# Shaping a nanobody against a bacterial translational repressor

Our target is the cytotoxic translational repressor of a bacterial toxin-antitoxin stability system.

Target sequence: MKRKVLLRNNKVKASVLKLPEDVRAAFYLLAKEIEITGPVRGNWPNYSKLGKKGVHHCHLKKGKPTYVAIWKEEKEDKERVVFFEYVGTHEGANYDLYK

Starting nanobody, numbered sequentially along the chain: QVQLQESGGGLVQAGGSLRLSCAASGFTFSFPFMGWYRQAPGKEREFVAAIVGPTHTLYADSVKGRFTISRDNAKNTVYLQMNSLKPEDTAVYYCAADSLEDFEIDFYWGQGTQVTVSS

Modelled complex:
């Protein structure tokens, strides 16, 4: 079942546009997989569900810095929508928001 | 109005070569992603190759060393040079591009071009 995939807000959009080329490429591959096959991406590095219901995380690139993505599946009536909540460096992520 | 038009598919013998083209209109060269996916009958659409920005390329392991992606900035066109073709490369090849003009991540797709590799 195809999911609609969105960026949560202008901050996330700006973050995607500022990613290094290789990280942005990985981000787009991740987003497309989520659209086609859903939000569980166990084949991605360091994939995990976070504490909040329907929130998922993976690494986009290891290194200095490490880049990560956080996304949440939400239900709207009979539709499932996935929002990217954060895309950026691991150190810039506020994981407390997703406990 | 982003439009993608593929060309260059066809029937080729194993070991042969084809060059696919994808002409894009309705967006600027600053696109962060253009690439190729393929779908064989009964299988899910799978990633083949992509070019991000002016220089960064990605390849699926199954095509690495045999396929080369390139971009002509002046023509807003992406090419896929396919060498040493194998029967398992038989599929419909789709051009994909992203235009991040709103908050939706929804790749623009071409209609696809058939590649058939006979043994």
């Amino acid at each position: 079942m195809k999911r609609k995939v969105l960026l949560r807000n202008n901050k996330v959009k700006a973050s995607v546009l500022k990613l290094p080329e290789d990280v942005r490429a990985a981000f787009y591959l991740l987003a497309k997989e989520i659209e086609i096959t859903g939000p569980v991406r166990g084949n991605w590095p360091n994939y995990s569900k976070l504490g909040k219901k329907g929130v998922h995380h993976c690494h986009l690139k290891k290194g200095k810095p490490t880049y990560v993505a956080i996304w949440k599946e939400e239900k709207e009536d009979k539709e499932r929508v996935v929002f990217f909540e954060y895309v950026g460096t691991h150190e810039g992520a506020n994981y407390d928001l997703y406990k | 109005q982003v439009q993608l038009q593929e060309s260059g598919g066809g029937l080729v013998q194993a070991g042969g070569s084809l060059r696919l083209s994808c002409a894009a209109s309705g967006f600027t060269f600053s696109f962060p992603f253009m690439g190729w996916y393929r779908q064989a009958p009964g299988k899910e659409r799978e990633f083949v190759a992509a070019i991000v920005g002016p220089t960064h390329t990605l390849y699926a392991d199954s095509v690495k060393g045999r396929f080369t992606i390139s971009r002509d900035n002046a023509k807003n066109t992406v090419y896929l040079q396919m060498n040493s073709l194998k029967p398992e490369d038989t599929a419909v090849y789709y051009c994909a591009a992203d235009s991040l003009e709103d908050f939706e991540i929804d790749f623009y797709w071409g209609q696809g071009t058939q590649v058939t590799v006979s043994s």

Every structure and binding verdict here is a prediction from a computed model of the interface, not a measurement.

## Round 1: Val52Tyr/Glu101Asp/Phe107Leu

We begin with three binder mutations. Val52 in CDR2 rests on the target's Ala25, while in CDR3, Glu101 grazes target Lys13 and Phe107 leans on target Lys32. Introduced together, the mutations compromise predicted affinity. The variant has no reliable pose to tell us why, so the starting design remains our template, the best design so far.

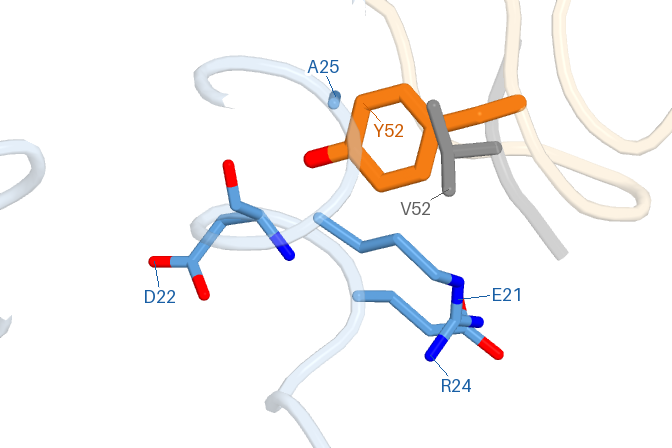
Val52Tyr near target Glu21, Asp22, Arg24 and Ala25, with the old side chain gray, the new one orange and target residues blue. Dashes in these pictures mark polar contacts in a single prediction; the description keeps to bonds found in a majority of the models.

## Round 2: Leu100Lys

Leu100 in CDR3 sits against the target's Val16 and Leu17. The computed verdict on lysine is reduced binding, so we keep leucine. The new pose is uncertain, but a charge probably suits those greasy neighbors poorly.

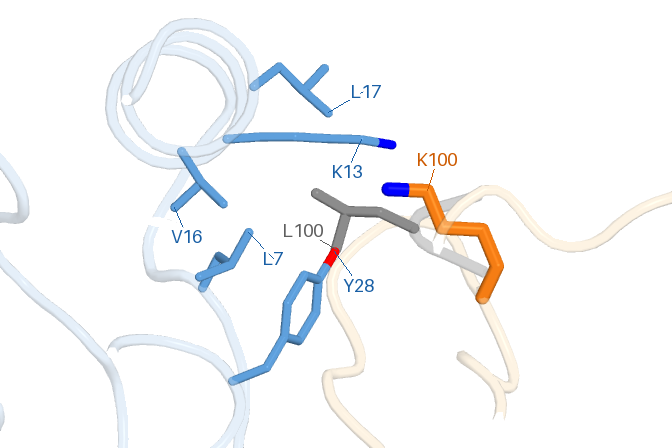
Leu100Lys among target Leu7, Lys13, Val16, Leu17 and Tyr28.

## Round 3: Asp102Gly

Asp102, also in CDR3, only brushes target Lys13. There is reason to expect that glycine makes binding stronger, and it enters the template. The backbone at 102 now hydrogen-bonds to that lysine, perhaps because glycine lets the loop bend more freely.

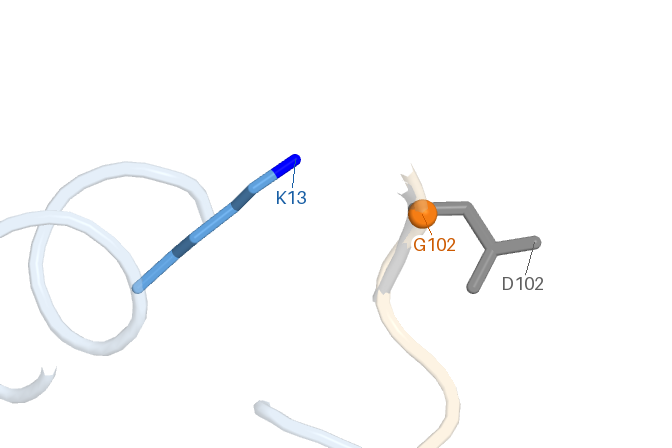
Asp102Gly beside target Lys13.

## Round 4: Pro32His/Phe33Met

Now to CDR1, where Pro32 touches target Arg24 and Phe33 touches target Tyr28. This pair gives a severely compromised predicted affinity, and we drop it. Without a dependable pose, we cannot say which mutation matters.

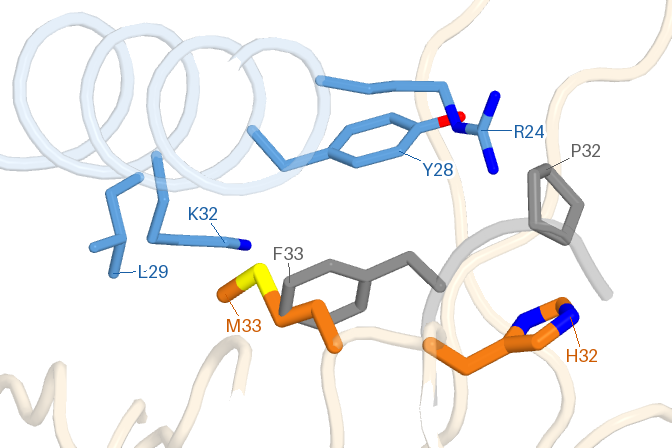
Pro32His/Phe33Met with target Arg24, Tyr28, Leu29 and Lys32.

## Round 5: Val52Leu/Thr55Gln/Gly102Thr

In the template, Val52 contacts target Glu21, Arg24 and Ala25. Thr55 hydrogen-bonds to the same glutamate, and Gly102 to target Lys13. The modelled verdict is greatly reduced binding, and the template stands. No clear pose emerges; giving up glycine's flexibility may contribute, though the CDR2 mutations could too.

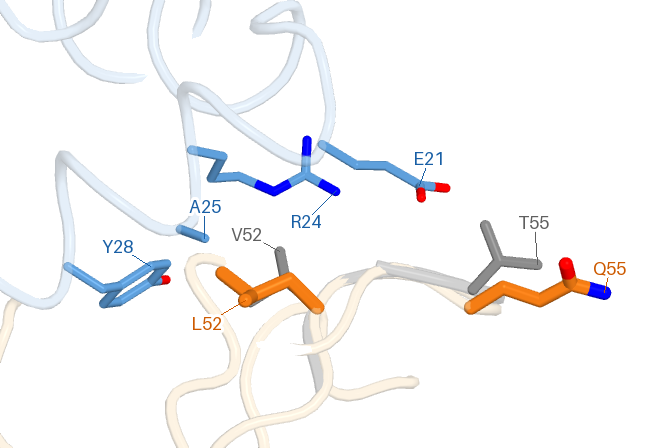
Val52Leu/Thr55Gln, laid onto the earlier design's pose, near target Glu21, Arg24, Ala25 and Tyr28.

## Round 6: Val52Asn/His56Thr/Ile105Leu

Val52 and His56 share the target helix around Glu21. In CDR3, Ile105 pairs its backbone with target Val5 and nestles among that valine, Leu7, Phe27, Tyr28 and Ala31. We can expect these mutations to make binding much weaker, so none is kept. The model cannot place this variant reliably, leaving the cause open.

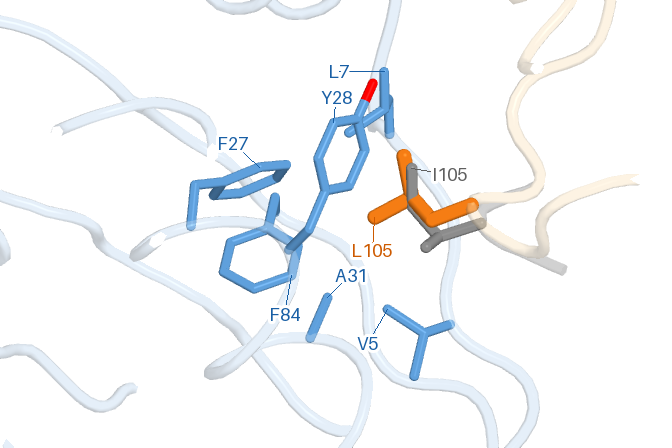
Ile105Leu among target Val5, Leu7, Phe27, Tyr28, Ala31 and Phe84.

## Round 7: Pro32Asn/His56Tyr

The binder's Pro32 lies against target Arg24. His56 touches target Glu21 and Asp22, with a backbone hydrogen bond to the former. Introduced into the binder, the pair greatly improves predicted affinity, and we have a new template.

Asn32 packs against target Tyr28 and hydrogen-bonds to it, while Tyr56 loses the backbone bond but extends its reach to target Ala25. Nearby, binder Asp98 leaves Tyr28 for a salt bridge with target Lys32. Broader helix coverage and rearranged polar partners plausibly help, but we cannot divide the credit.

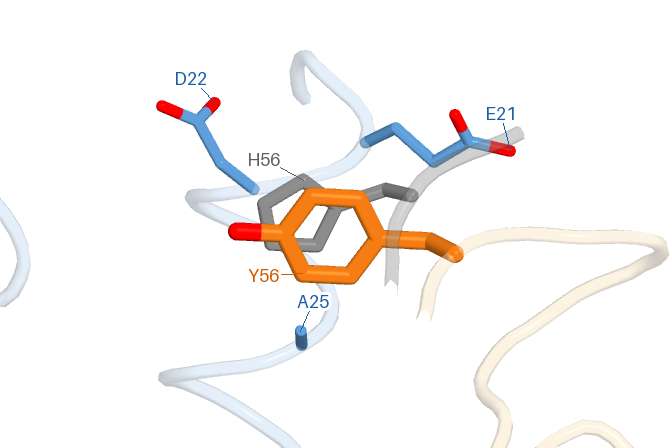
His56Tyr against target Glu21, Asp22 and Ala25.

## Round 8: Ser30Arg/Leu58Val/Phe103Leu

Ser30 in CDR1 has no lasting contact, and Leu58 in CDR2 touches target Leu29. Phe103 in CDR3 pairs its backbone with target Leu7 and lies on target Asn9, Asn10 and Lys13. The predicted verdict is improved binding, and all three mutations carry forward.

Leu103 keeps the same partners, while neither Arg30 nor Val58 steadily touches the target. The contacts do not explain this gain.

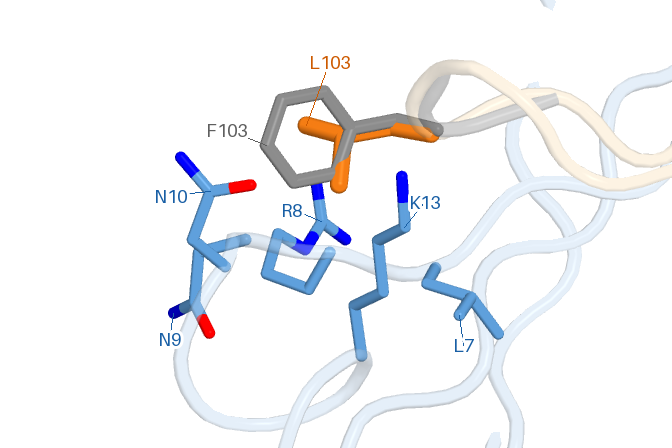
Phe103Leu with target Leu7, Arg8, Asn9, Asn10 and Lys13.

## Round 9: Phe33Leu/Asp98Leu/Leu100Ile

Here Phe33 covers target Tyr28 and Leu29, Asp98 bridges to target Lys32, and Leu100 touches target Leu7 and Lys13. There is reason to expect binding that is neither stronger nor weaker, so the template stays.

Both new leucines contact target Tyr28, Ile100 keeps its predecessor's partners, and binder Ala97 gains a backbone hydrogen bond to target Lys32. The new contacts may offset the lost salt bridge.

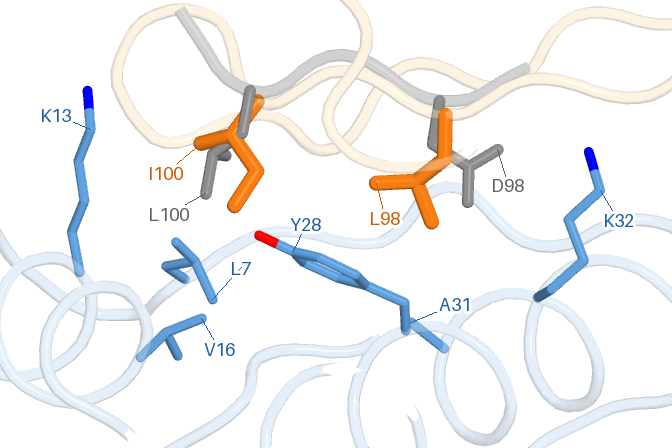
Asp98Leu/Leu100Ile near target Leu7, Lys13, Tyr28 and Lys32.

## Round 10: Thr55Ser

By now, Thr55 in CDR2 only skims target Glu21. With serine introduced, predicted affinity is conserved, and we retain the template. Ser55 makes no steady contact, suggesting that threonine's methyl group contributes little.

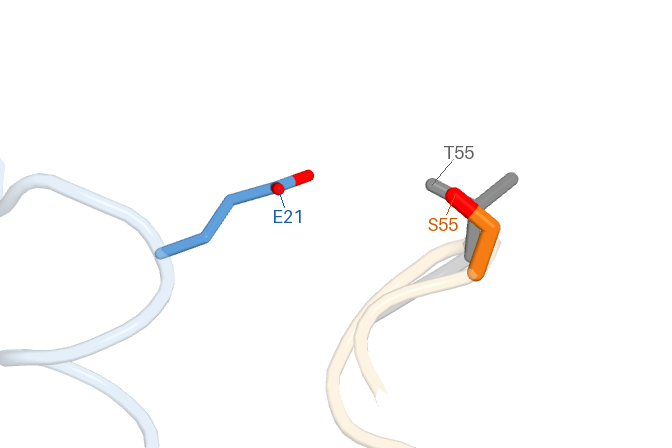
Thr55Ser beside target Glu21.

## Round 11: Glu101Trp/Leu103Gln/Phe107Trp

Back in CDR3, Glu101 has a backbone hydrogen bond to target Lys13, Leu103 covers the neighboring patch, and Phe107 spans target Val5, Ala31, Lys32 and Glu35. The computed verdict is sharply reduced binding, and we discard the set.

Trp101 hardly reaches the lysine, and binder Asp98 loses its salt bridge. Gln103 hydrogen-bonds to the backbone of target Arg8, and Trp107 to target Glu35, but these bonds apparently cannot repay the lost interactions.

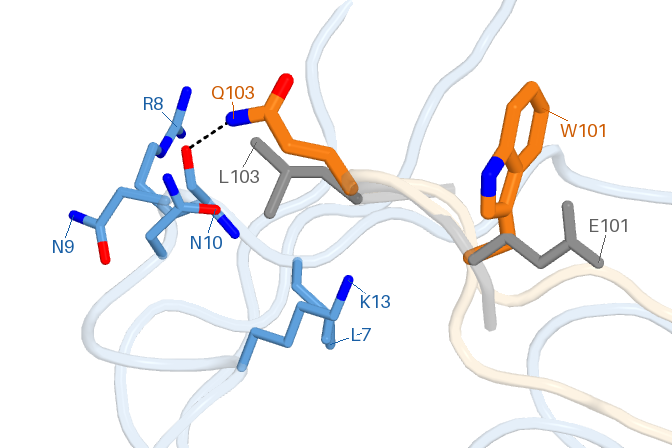
Glu101Trp/Leu103Gln with target Leu7, Arg8, Asn9, Asn10 and Lys13.

## Round 12: Phe31Pro

Phe31 in CDR1 has no consistent contact with the target. We can expect proline to make binding weaker, so phenylalanine stays. Pro31 finds no partner either, but its neighbor Asn32 loses the hydrogen bond to target Tyr28. Proline's constrained backbone may reshape the loop.

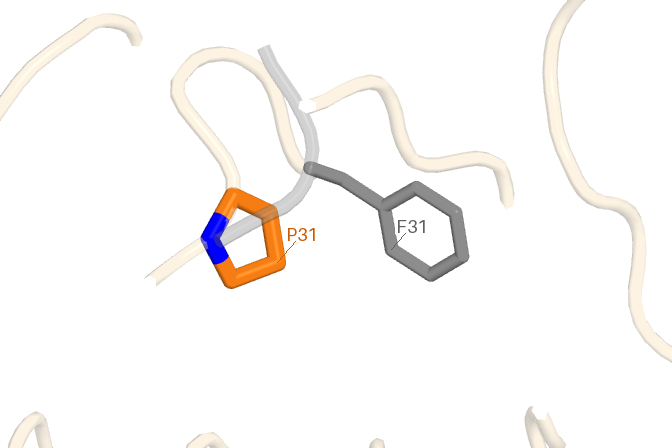
Phe31Pro, with no target residue close enough to draw.

## Round 13: Val52Trp

Val52 in CDR2 rests on target Ala25. Introduced alone, tryptophan badly compromises modelled affinity and is not kept. It still touches that alanine, and hydrogen bonds even appear elsewhere, so the contacts offer no clear explanation. The ring may simply be too bulky so close to the helix.

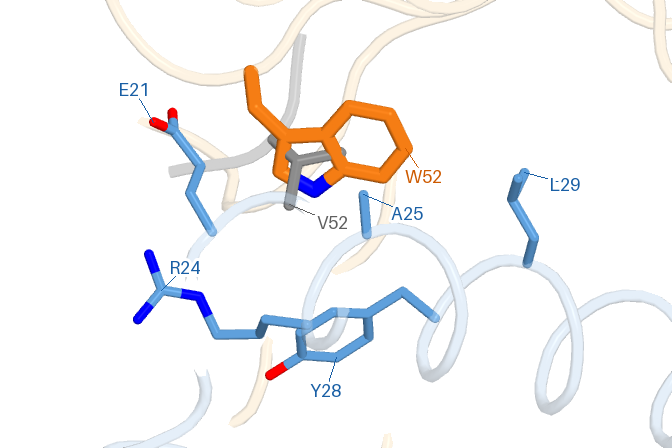
Val52Trp near target Glu21, Arg24, Ala25, Tyr28 and Leu29.

## Round 14: Tyr56Asn/Glu104Tyr

Tyr56 in CDR2 covers target Glu21, Asp22 and Ala25, while Glu104 in CDR3 touches target Leu6. The predicted verdict is much reduced binding, and the template holds.

Tyr104 adds contact with target Lys4, but Asn56 reaches only target Glu21, and binder Asp98's salt bridge disappears. Losing the ring at 56 is a plausible cause, though this pair does not isolate it.

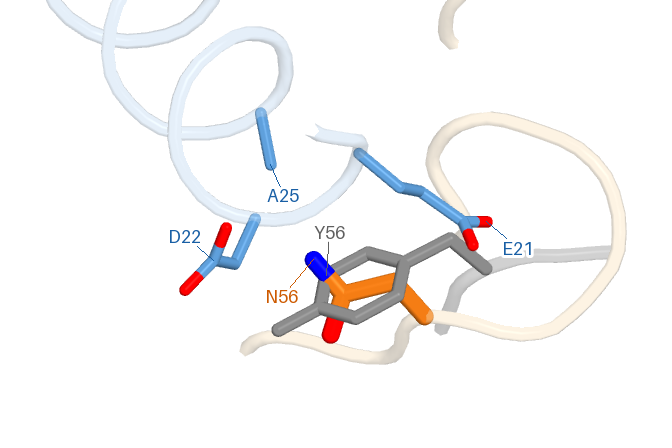
Tyr56Asn against target Glu21, Asp22 and Ala25.

## Round 15: Leu103Lys

Recall that Leu103 lies across target Asn9, Asn10 and Lys13. There is reason to expect that lysine makes binding far weaker, so we keep leucine. Backbone pairing with target Leu7 survives, but the side-chain packing goes. A positive charge is probably unwelcome near the target's Arg8 and Lys13.

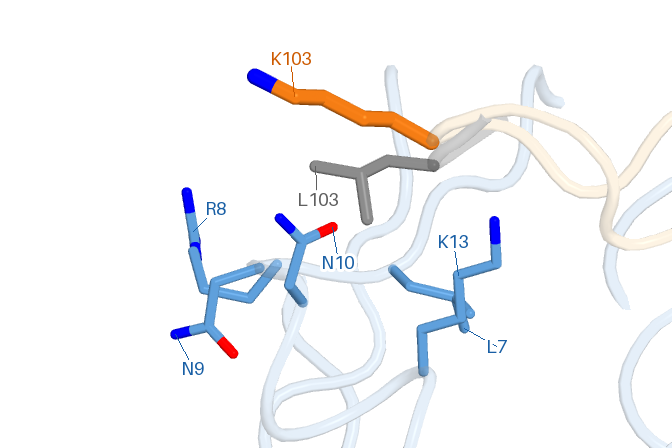
Leu103Lys with target Leu7, Arg8, Asn9, Asn10 and Lys13.

## Round 16: Phe107Tyr/Tyr108Phe

At the end of CDR3, Phe107 fits against target Val5, Ala31, Lys32 and Glu35, and Tyr108 just grazes that lysine. The swap gives a heavily compromised predicted affinity, and we set it aside.

Tyr107 retains only target Lys32, and Phe108 has no stable contact. The added hydroxyl may fit poorly at 107, although we cannot exclude an effect from 108.

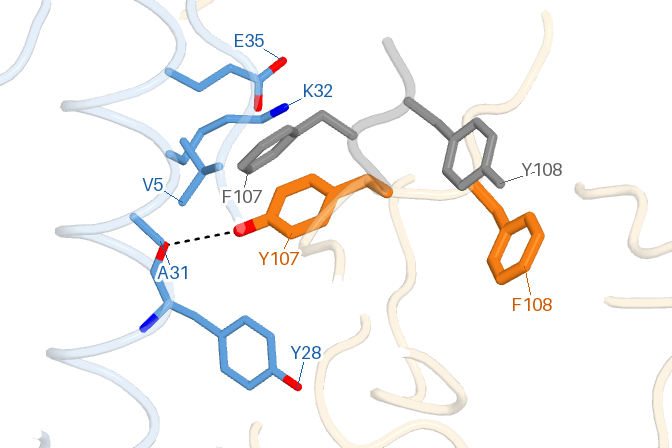
Phe107Tyr/Tyr108Phe near target Val5, Tyr28, Ala31, Lys32 and Glu35.

## Round 17: Asp98Leu/Leu100Ile

The template's Asp98 pairs with target Lys32, and Leu100 contacts target Leu7 and Lys13. The computed verdict is essentially unchanged binding, and the template remains.

Leu98 again settles on target Tyr28, while Ile100 keeps both partners. This is round 9 without Phe33Leu, so that mutation appears roughly neutral in this setting.

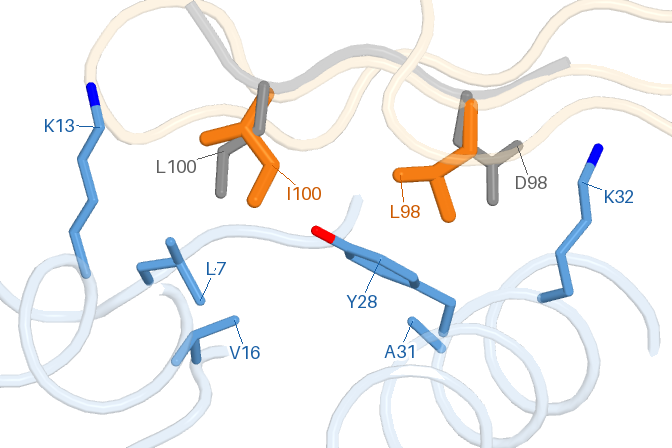
Asp98Leu/Leu100Ile among target Leu7, Lys13, Val16, Tyr28, Ala31 and Lys32.

## What this target wants

Our best design comes from round 8. It carries Ser30Arg/Pro32Asn/His56Tyr/Leu58Val/Asp102Gly/Phe103Leu and is predicted to bind far better than the start, with a confidently modelled interface.

Final sequence: QVQLQESGGGLVQAGGSLRLSCAASGFTFRFNFMGWYRQAPGKEREFVAAIVGPTYTVYADSVKGRFTISRDNAKNTVYLQMNSLKPEDTAVYYCAADSLEGLEIDFYWGQGTQVTVSS

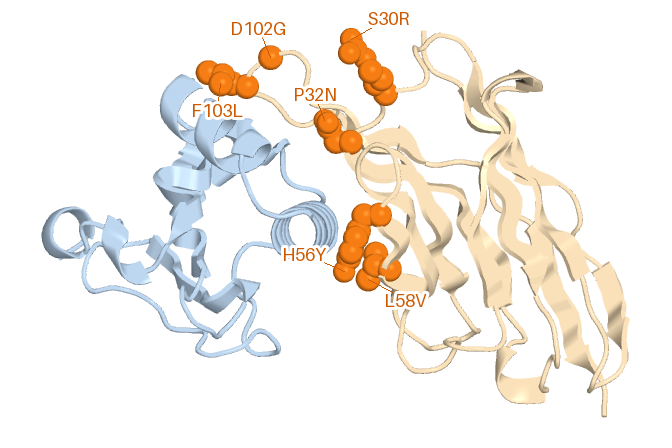
The final complex, with the target pale blue, the binder pale orange and side chains that differ from the start as orange spheres.

So what do we take home? The predictions favor a CDR3 whose backbone at 103 and 105 pairs with the target strand at Leu7 and Val5, with glycine at 102 bonding to target Lys13. They favor nonpolar side chains around it: leucine or isoleucine at 100, leucine at 103 and phenylalanine at 107.

Along the target helix, the favored binder has a compact valine at 52, tyrosine at 56, and asparagine at 32 bonding to target Tyr28. Binder position 98 seems to accept either a salt bridge or nonpolar packing.

The predictions argue against lysine at binder positions 100 or 103, tryptophan at 52 and proline at 31. More tentatively, since these came with other mutations, they discourage shrinking residue 56 or enlarging the ring at 107.